Student: How does a small protein grip a surface where greasy side chains and proline-rich loops lie right beside acidic groups? That is the problem posed by this site on a pyocin immunity protein from Pseudomonas.

Target sequence: MNQSIIDSWIERLGHPHASLVTLGHLQDIPLEVVFMGQESETATPQPGLELEFSTEPLILKCVHVNVIRTIPQDQPYQGTLPDRLQGLTTRKEVTEKFGLSPMSQPPLRMPTPLGDTGGWDVFAWENSNNVPTFVMFQYNTDLQVCDLAFFTEGI

Starting minibinder: LSEIQEEAIRKLQSIMGVKEKKFFKFLIEESKKEGKKKGKKPKSELQVIAEMVKEMYDQFDEEDKKLFEKFEKEVKEEEEEEEKR

Predicted starting complex, target first:
């Protein structure tokens, strides 16, 4: 098994929302604005999986995967992760496999109910579609990987 | 948005990961639900950000603290000006 649904969405980074809907990859449901000043909109095709689109044009720029419940409303993704991520549950294991991150953030405390977080690491990700791609490993306070994001820059 | 507001938002975006940004969306939605129950206008996105920054304040370096203090002041002043109408 060499492709998960996550891998399928990673290959779709850089694709227009309209194309994804027309080809049947995504239902045409209303998108939601994510964060002021970022100009992006999101869709949730299944629990634990969120797709983020740039605005004008609507281009898939981030695939977010919730791995561990960190707030009560989280519904962790239950499917298969990409092969390269199998067995990686802690920051130590991530660092052992990928090396030191060229771009990271130390632990940050957020308001309740999210609370304390464990920071994040970003690495380059080789994407078969030739779009420059990165992976973010986001950690909880125990330095376990709680969220993953696959994204492209410049969109 | 003012220059201060844009700068503050960019700083937050630079330190927030995907979970933190998704959490902000959750805070906005909770503010809307609270407003509907009380029959009041929900907090603006700037007001939600200002409250979040206030709770996170002690984590910032001195330069960022000054930036966020100016941001919070502007948001409060804008809120007070609207209440005078």
């Amino acid at each position: 098994m060499n492709q998960s649904i996550i891998d399928s969405w990673i290959e779709r980074l850089g694709h227009p929302h309209a194309s994804l809907v027309t080809l049947g990859h995504l239902q045409d449901i209303p998108l939601e604005v994510v964060f002021m000043g970022q100009e992006s909109e999101t869709a949730t095709p299944q629990p634990g999986l969120e797709l983020e689109f740039s605005t004008e044009p609507l281009i898939l720029k981030c695939v977010h995967v919730n791995v561990i419940r960190t707030i009560p409303q989280d519904q962790p993704y239950q499917g298969t992760l990409p092969d390269r991520l199998q067995g990686l549950t802690t920051r130590k294991e991530v660092t052992e496999k990928f090396g030191l991150s060229p771009m990271s953030q130390p632990p940050l405390r957020m308001p309740t109910p999210l609370g304390d977080t464990g920071g994040w690491d970003v690495f380059a990700w080789e994407n078969s579609n030739n779009v420059p791609t990165f992976v973010m490993f986001q950690y909880n306070t125990d330095l376990q990987v709680c969220d993953l994001a696959f994204f492209t820059e410049g969109i | 948005l003012s220059e201060i507001q844009e700068e503050a938002i960019r700083k937050l975006q630079s330190i927030m990961g995907v979970k933190e940004k998704k959490f902000f969306k959750f805070l906005i939605e909770e503010s809307k639900k609270e407003g509907k129950k009380k029959g009041k206008k929900p907090k603006s996105e700037l007001q939600v950000i200002a409250e979040m920054v206030k709770e996170m304040y002690d984590q910032f370096d001195e330069e960022d603290k000054k930036l966020f203090e100016k941001f919070e002041k502007e948001v409060k002043e804008e809120e007070e000006e609207e209440e005078k109408r």

Tutor: It has to suit both kinds of chemistry, burying nonpolar surface while finding partners for charges. All structures and outcomes here are computed predictions, untested by experiment. Each round mutates the binder and is compared with the best design so far.

Student: What happens with p.Met16Leu and p.Phe23Ala?

Tutor: The pair is predicted to impair binding. Binder Phe23 lies along the target loop from Pro111 to Leu114, whereas alanine reaches only Leu114. Leu16 also loses methionine's contact with target Phe35. Either loss could matter, and the starting design stays.

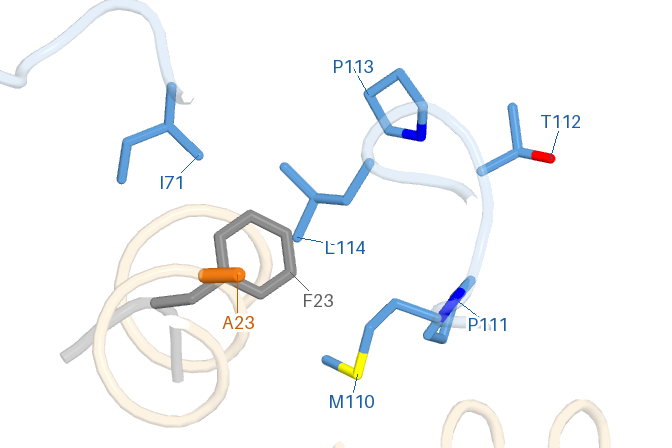
The p.Phe23Ala mutation beside target Pro111 to Leu114, with the old side chain gray, the new one orange and target residues blue. In every panel, a dashed line is a polar contact in that particular model; the description keeps to bonds found in a majority of the models.

Student: And p.Phe23His alone?

Tutor: Predicted binding is about the same, so it is not kept. Histidine still covers target Pro113 and Leu114 and hydrogen bonds to the backbone of Pro111. A polar ring seems an adequate substitute.

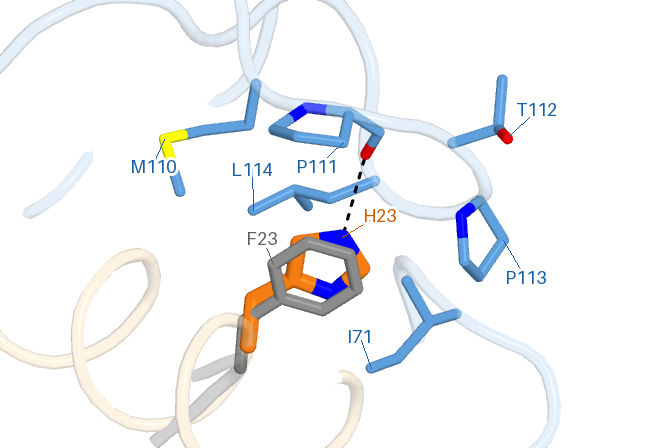
The p.Phe23His mutation beside target Met110 to Leu114.

Student: What about p.Leu1Phe with p.Gln13Val?

Tutor: No real change is expected, and neither is kept. Phe1, at the binder's tip, settles against target Met36 and Gly37. Position 13 in the first helix trades target Phe35 for Met36, while binder Met16 leaves Phe35, so gains and losses may cancel.

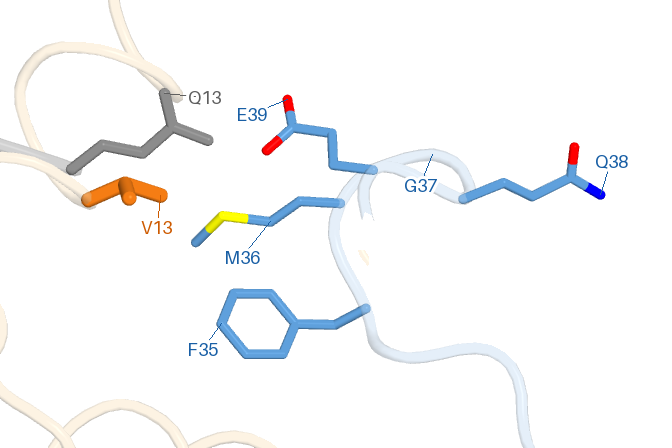
The p.Gln13Val mutation near target Phe35 and Met36.

Student: In the third helix, p.Glu45Pro and p.Glu55Arg?

Tutor: Modelled binding holds level, and the starting design remains. Pro45 gives up glutamate's contact with target Met36. Arg55 still touches target Pro111 but lacks the backbone hydrogen bond to Arg109. Neither lost contact appears essential.

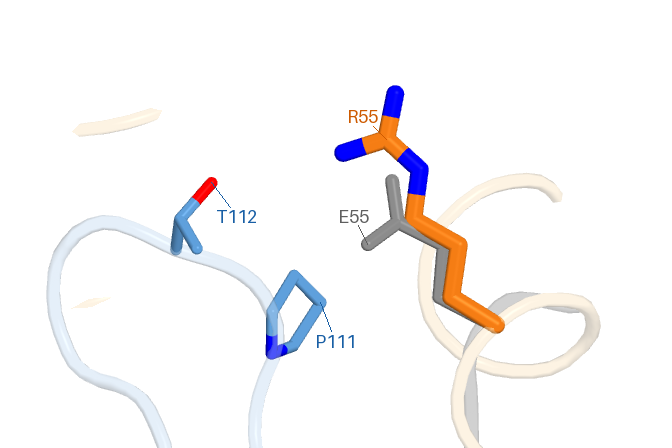
The p.Glu55Arg mutation by target Pro111 and Thr112.

Student: How do p.Gln13Asp, p.Gly17Arg and p.Lys21Glu fare together?

Tutor: This variant is expected to be a weaker binder and is dropped. Its placement is too uncertain to give new contacts. Binder Gly17 originally sits in a turn near target Trp120, Met136 and Gln138, where arginine might not fit. Two new acids might also be repelled by this acidic surface, but both explanations are guesses.

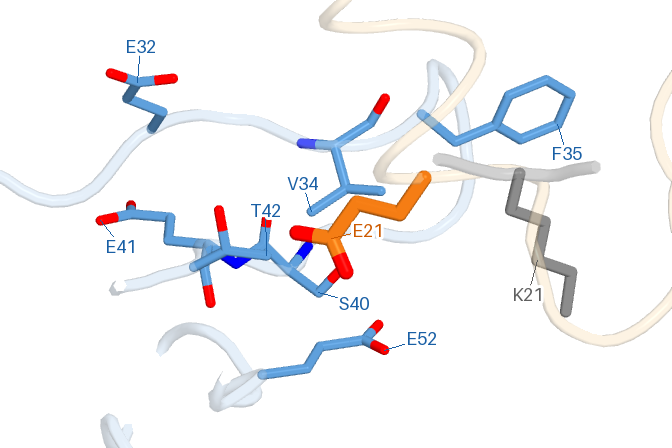
The p.Lys21Glu mutation, laid onto the earlier design's pose, near target Glu32, Val34 and Glu52.

Student: What does p.Phe26Ala do?

Tutor: It leaves predicted binding much as it was and is not adopted. The ring's contacts with target Gln73 and Pro113 vanish, while binder Val18 gains target Met136. In this design the ring seems dispensable.

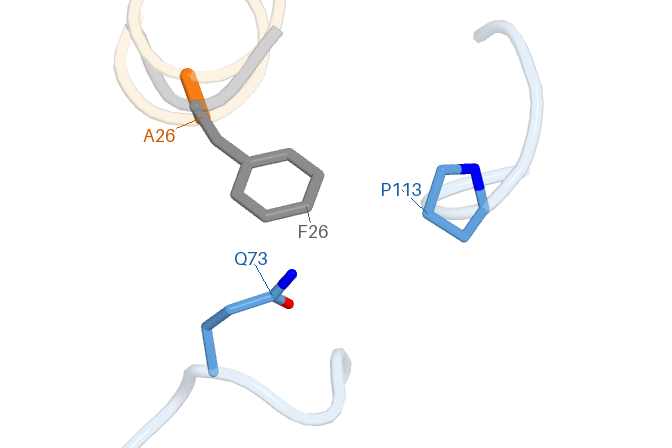
The p.Phe26Ala mutation facing target Gln73 and Pro113.

Student: Next, p.Phe24Asp, p.Met52Ile and p.Asp58Gly?

Tutor: The prediction hardly moves, so these are set aside. Ile52 keeps methionine's contact with target Pro111, but Asp24 leaves target Phe35 and Gly58 cannot make the salt bridge to Arg109. A new backbone hydrogen bond from binder Met16 to target Gln138 may compensate.

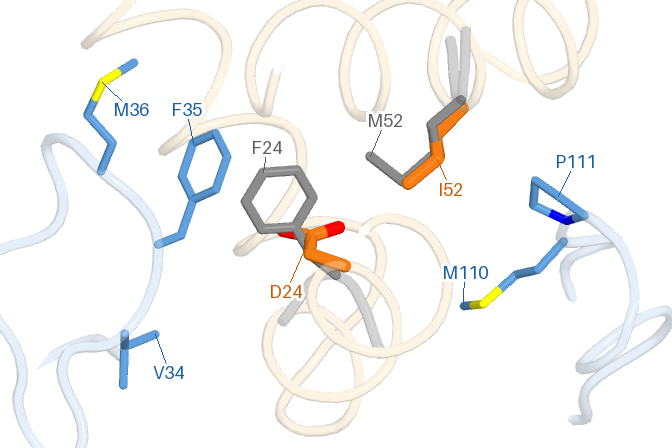
The p.Met52Ile and p.Phe24Asp mutations with target Phe35, Met110 and Pro111.

Student: And p.Ile9Val with p.Gln59His?

Tutor: They make no appreciable difference to predicted binding and are not retained. The shorter Val9 still reaches target Met36. His59 rests on target Leu108 instead of hydrogen bonding to the Arg109 backbone, and binder Glu55 and Asp58 release Arg109 too. That polar network looks negotiable.

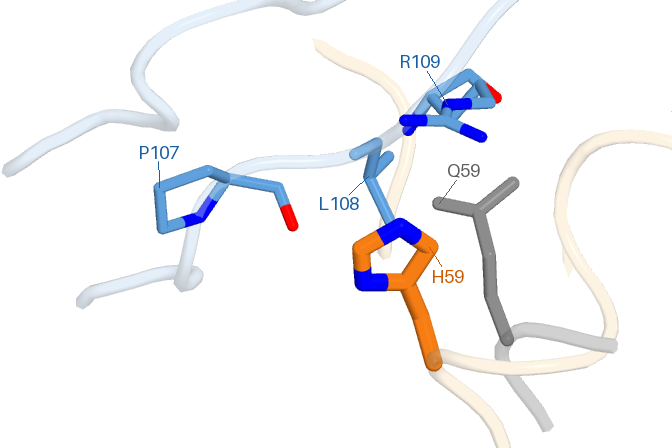
The p.Gln59His mutation beside target Leu108 and Arg109.

Student: What comes of p.Ser14Gln?

Tutor: It is predicted to improve binding, giving a new best design so far. Both side chains only graze target Gln105 and Trp120, so direct contact does not explain it. Glutamine favors helices more than serine and may steady the first helix. Elsewhere, binder Lys19 now leans on target Gln138, and Glu45 hydrogen bonds to the target's Met36 backbone.

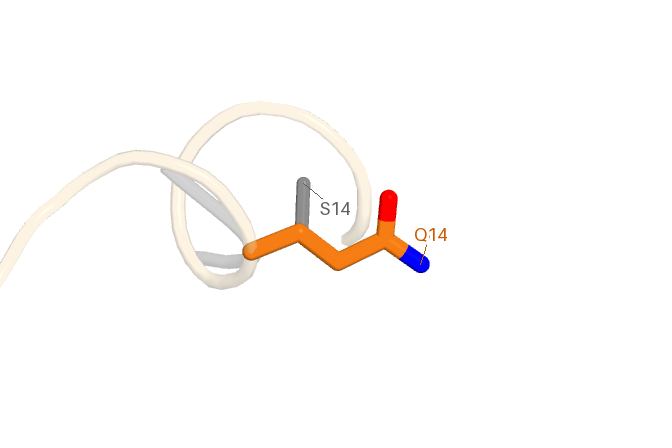
The p.Ser14Gln mutation, with no target residue close enough to draw.

Student: On that design, p.Lys11Arg, p.Phe23Leu and p.Phe26Tyr?

Tutor: The result is expected to be a stronger binder, and all three carry forward. Position 11 makes no lasting target contact before or after. Leu23 covers less loop than phenylalanine but holds target Pro111 and Leu114, while Tyr26 adds target Pro72 to Gln73 and Pro113. Aromatic rings stack well on prolines, though no single mutation can take the credit.

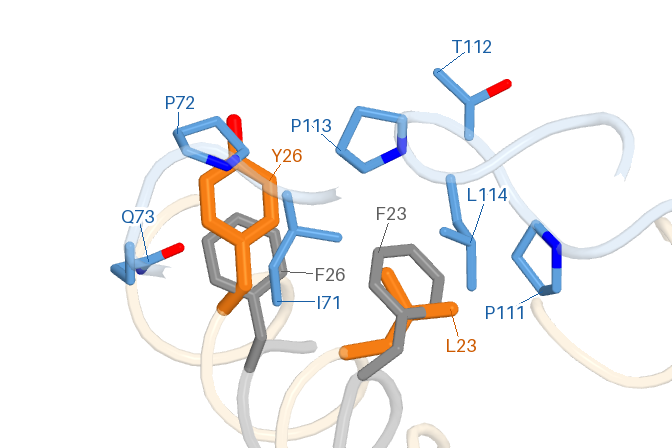
The p.Phe23Leu and p.Phe26Tyr mutations among target Pro72, Gln73, Pro111, Pro113 and Leu114.

Student: Then p.Leu23Met and p.Phe24Asn?

Tutor: Together they are predicted to impair binding, so both are discarded. Met23 adds target Ile71 and Pro113, and Asn24 still touches Phe35. However, binder Val18 leaves target Met136 and Ala149, and binder Lys19 loses its backbone hydrogen bond to Gln138. Extra loop contact may come at the expense of the grip on the strands.

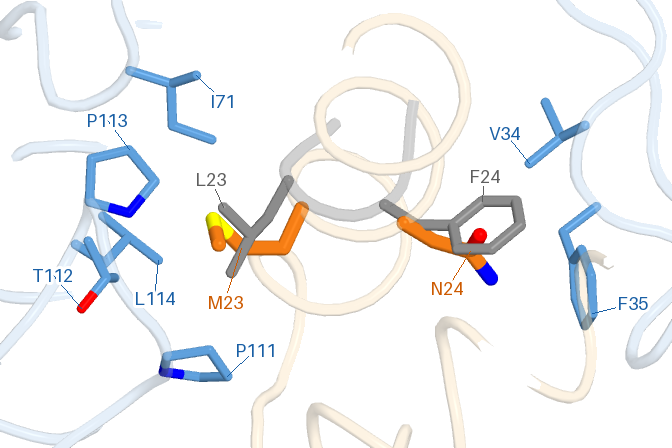
The p.Leu23Met and p.Phe24Asn mutations with target Phe35, Ile71, Pro111 and Pro113.

Student: What about p.Gln13Asn?

Tutor: A much weaker binder is expected, and glutamine stays. Gln13 has no persistent contact in the best design so far, while asparagine touches target Phe35 and Gln38 and hydrogen bonds to the Met36 backbone. Meanwhile, the backbone bonds from binder Ile15 to target Trp120 and binder Met16 to target Gln138 disappear. The shorter amide may draw the helix end out of position.

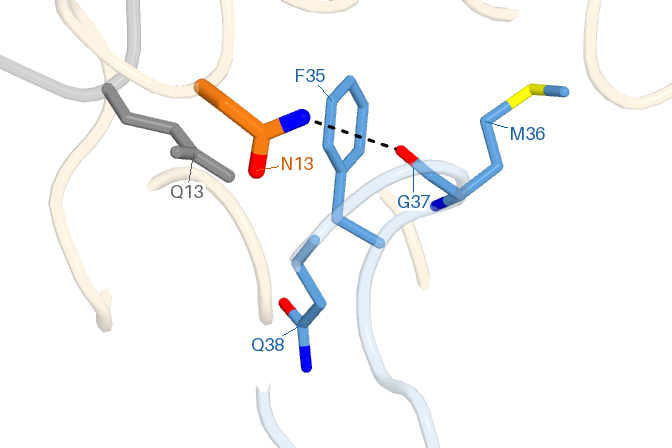
The p.Gln13Asn mutation by target Phe35, Met36 and Gln38.

Student: How does p.Val18Ile do?

Tutor: Predicted binding is essentially unchanged, so valine remains. At the start of the second helix, isoleucine keeps target Met136, Gln138 and Ala149 and adds His64, Asp147 and Leu148. The patch apparently accepts a larger branched side chain without rewarding it.

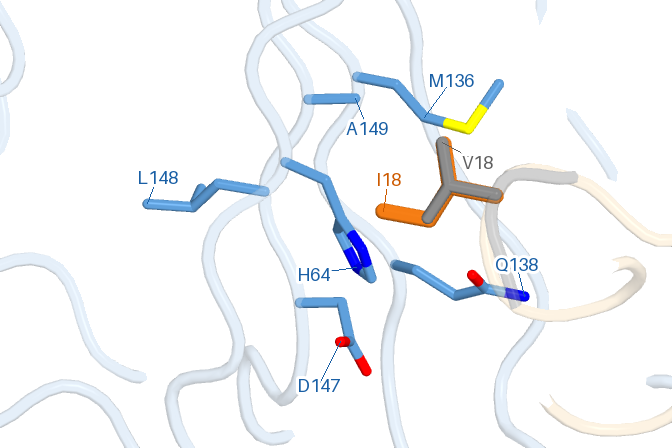
The p.Val18Ile mutation against target His64, Met136, Gln138 and Ala149.

Student: And p.Phe24Tyr, p.Tyr26Phe and p.Met56Asn?

Tutor: They are predicted to impair binding severely and are rejected. Tyr24 stays on target Phe35, and Phe26 exchanges target Pro113 for Ile71 and Leu114. Asn56 hydrogen bonds to the target's Arg109 backbone but abandons Met110 and Pro111, which methionine covers. The binder shifts, and Met16 loses its backbone bond to target Gln138. A small polar group on that greasy loop is a plausible cause, though it is not isolated.

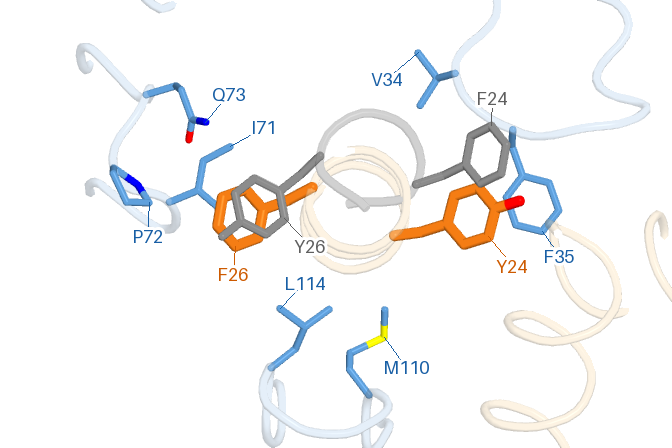
The p.Tyr26Phe and p.Phe24Tyr mutations with target Phe35, Ile71, Pro72 and Leu114.

Student: What of p.Glu45Asp?

Tutor: Expect a weaker binder, so glutamate is retained. Aspartate keeps target Phe35 and adds a hydrogen bond to the Met36 backbone, but binder Leu23 loses target Pro111 and binder Glu55 loses its bond to the Thr112 backbone. The shorter acid may tug the binder away from that loop.

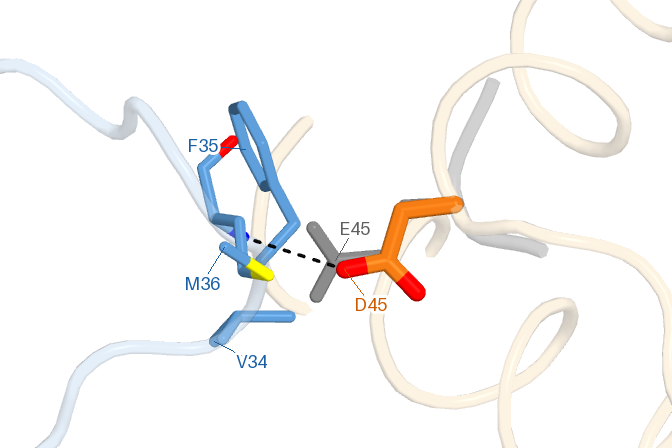
The p.Glu45Asp mutation beside target Phe35 and Met36.

Student: Suppose p.Leu1Phe is combined with p.Val18Ile?

Tutor: That combination is predicted to impair binding and goes no further. Phe1 reaches target Phe35, where leucine only brushes Gly37. Ile18 adds target His64 and keeps its backbone bond to Gln138. Since isoleucine alone is neutral, Phe1 or the pairing is the likely cause, though the contacts do not show why.

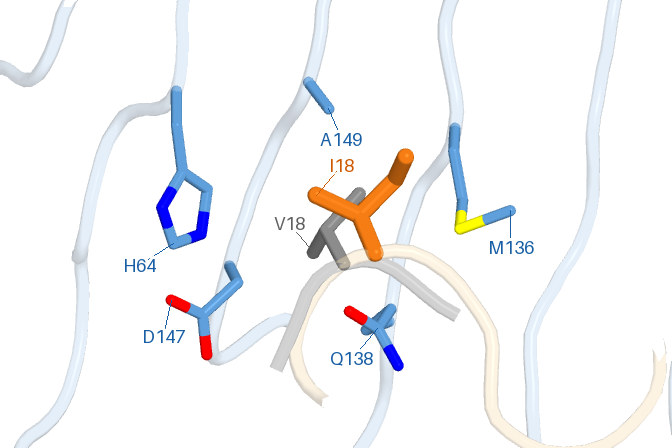
The p.Val18Ile mutation with target His64, Met136, Gln138 and Ala149.

Student: What about p.Leu1Trp, p.Gln13Arg and p.Tyr26Asn?

Tutor: This design is expected to be a far weaker binder and is dropped. Trp1 lands on target Phe35, and Arg13 scarcely reaches target Glu52. Asn26 keeps target Pro113 but loses Pro72 and Gln73. Hydrogen bonds from binder Lys21 to target Ser40 and binder Glu55 to target Thr112 also go. The blame cannot be divided.

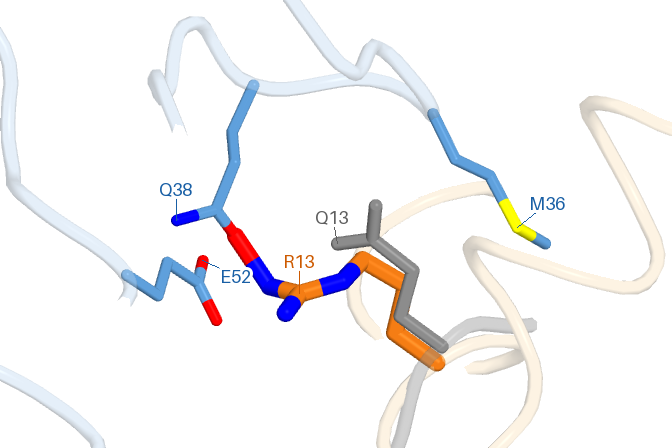
The p.Gln13Arg mutation with target Met36, Gln38 and Glu52.

Student: And p.Met16Ala with p.Lys22Glu?

Tutor: The pair is predicted to improve binding, and both carry forward. Ala16 preserves the contact with target Met110 and the backbone bond to Gln138, so bulk seems unnecessary there. Lys22 only skims the target, whereas Glu22 lies against target His64 and makes a backbone hydrogen bond to Gln73, despite the like charge of nearby Glu50. Binder Leu23 and Tyr26 both gain target Ile71, suggesting closer seating that either mutation could cause.

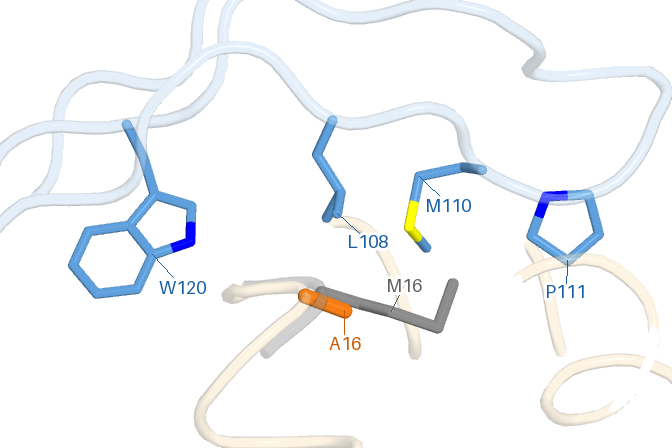
The p.Met16Ala mutation among target Leu108, Met110, Pro111 and Trp120.

Student: How about p.Glu20Gly, p.Glu45Ala and p.Asp61Pro?

Tutor: Computed binding stays roughly level, and none is kept. Gly20 largely gives up target Met36 and Met110, Ala45 only grazes Phe35, and position 61 remains away from the target. Binder Ala16 and Val18 lose their backbone bonds to target Gln138, so the contacts do not explain the even result.

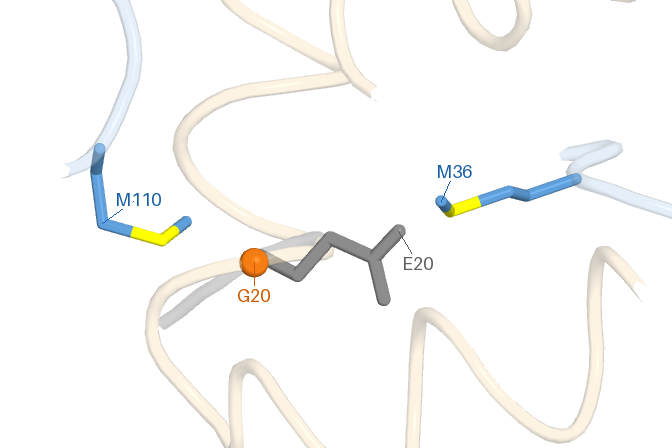
The p.Glu20Gly mutation near target Met36 and Met110.

Student: Which design is best overall?

Tutor: The one carrying p.Lys11Arg, p.Ser14Gln, p.Met16Ala, p.Lys22Glu, p.Phe23Leu and p.Phe26Tyr. It is expected to be a much stronger binder than the start, and its interface is predicted with confidence.

Final sequence: LSEIQEEAIRRLQQIAGVKEKELFKYLIEESKKEGKKKGKKPKSELQVIAEMVKEMYDQFDEEDKKLFEKFEKEVKEEEEEEEKR

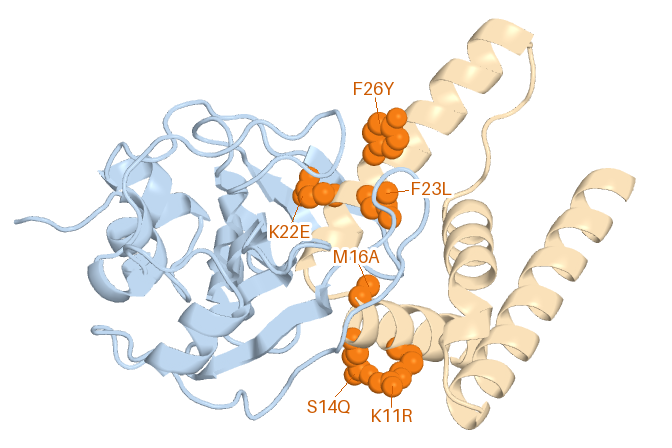
The whole final complex, with the target pale blue, the binder pale orange and side chains that differ from the start as orange spheres.

Student: So what does this target want from a binder?

Tutor: The predictions favor binder positions 15 to 19 seated so that their backbone hydrogen bonds to target Trp120 and Gln138. Alanine suffices at 16, valine or isoleucine suits 18, and Lys19 pairs with target Asp74 and Asp147. Binder Lys21 and Lys25 meet the acidic strands, although glutamate is accepted at 22.

They also favor nonpolar cover of the target's Leu108 to Leu114 loop by binder Leu23, Met52 and Met56, with Tyr26 spanning target Pro72 and Pro113. Binder Ile9, Phe24 and Ile49 cover the patch from target Val34 to Gly37, and glutamine is preferred to serine at binder position 14.

The predictions disfavor asparagine at binder position 13 and aspartate at 45. Less certainly, they disfavor large rings at 1, a bulky residue at 17 and a small polar one at 56. A new contact seems worth little if it unseats the rest of the interface.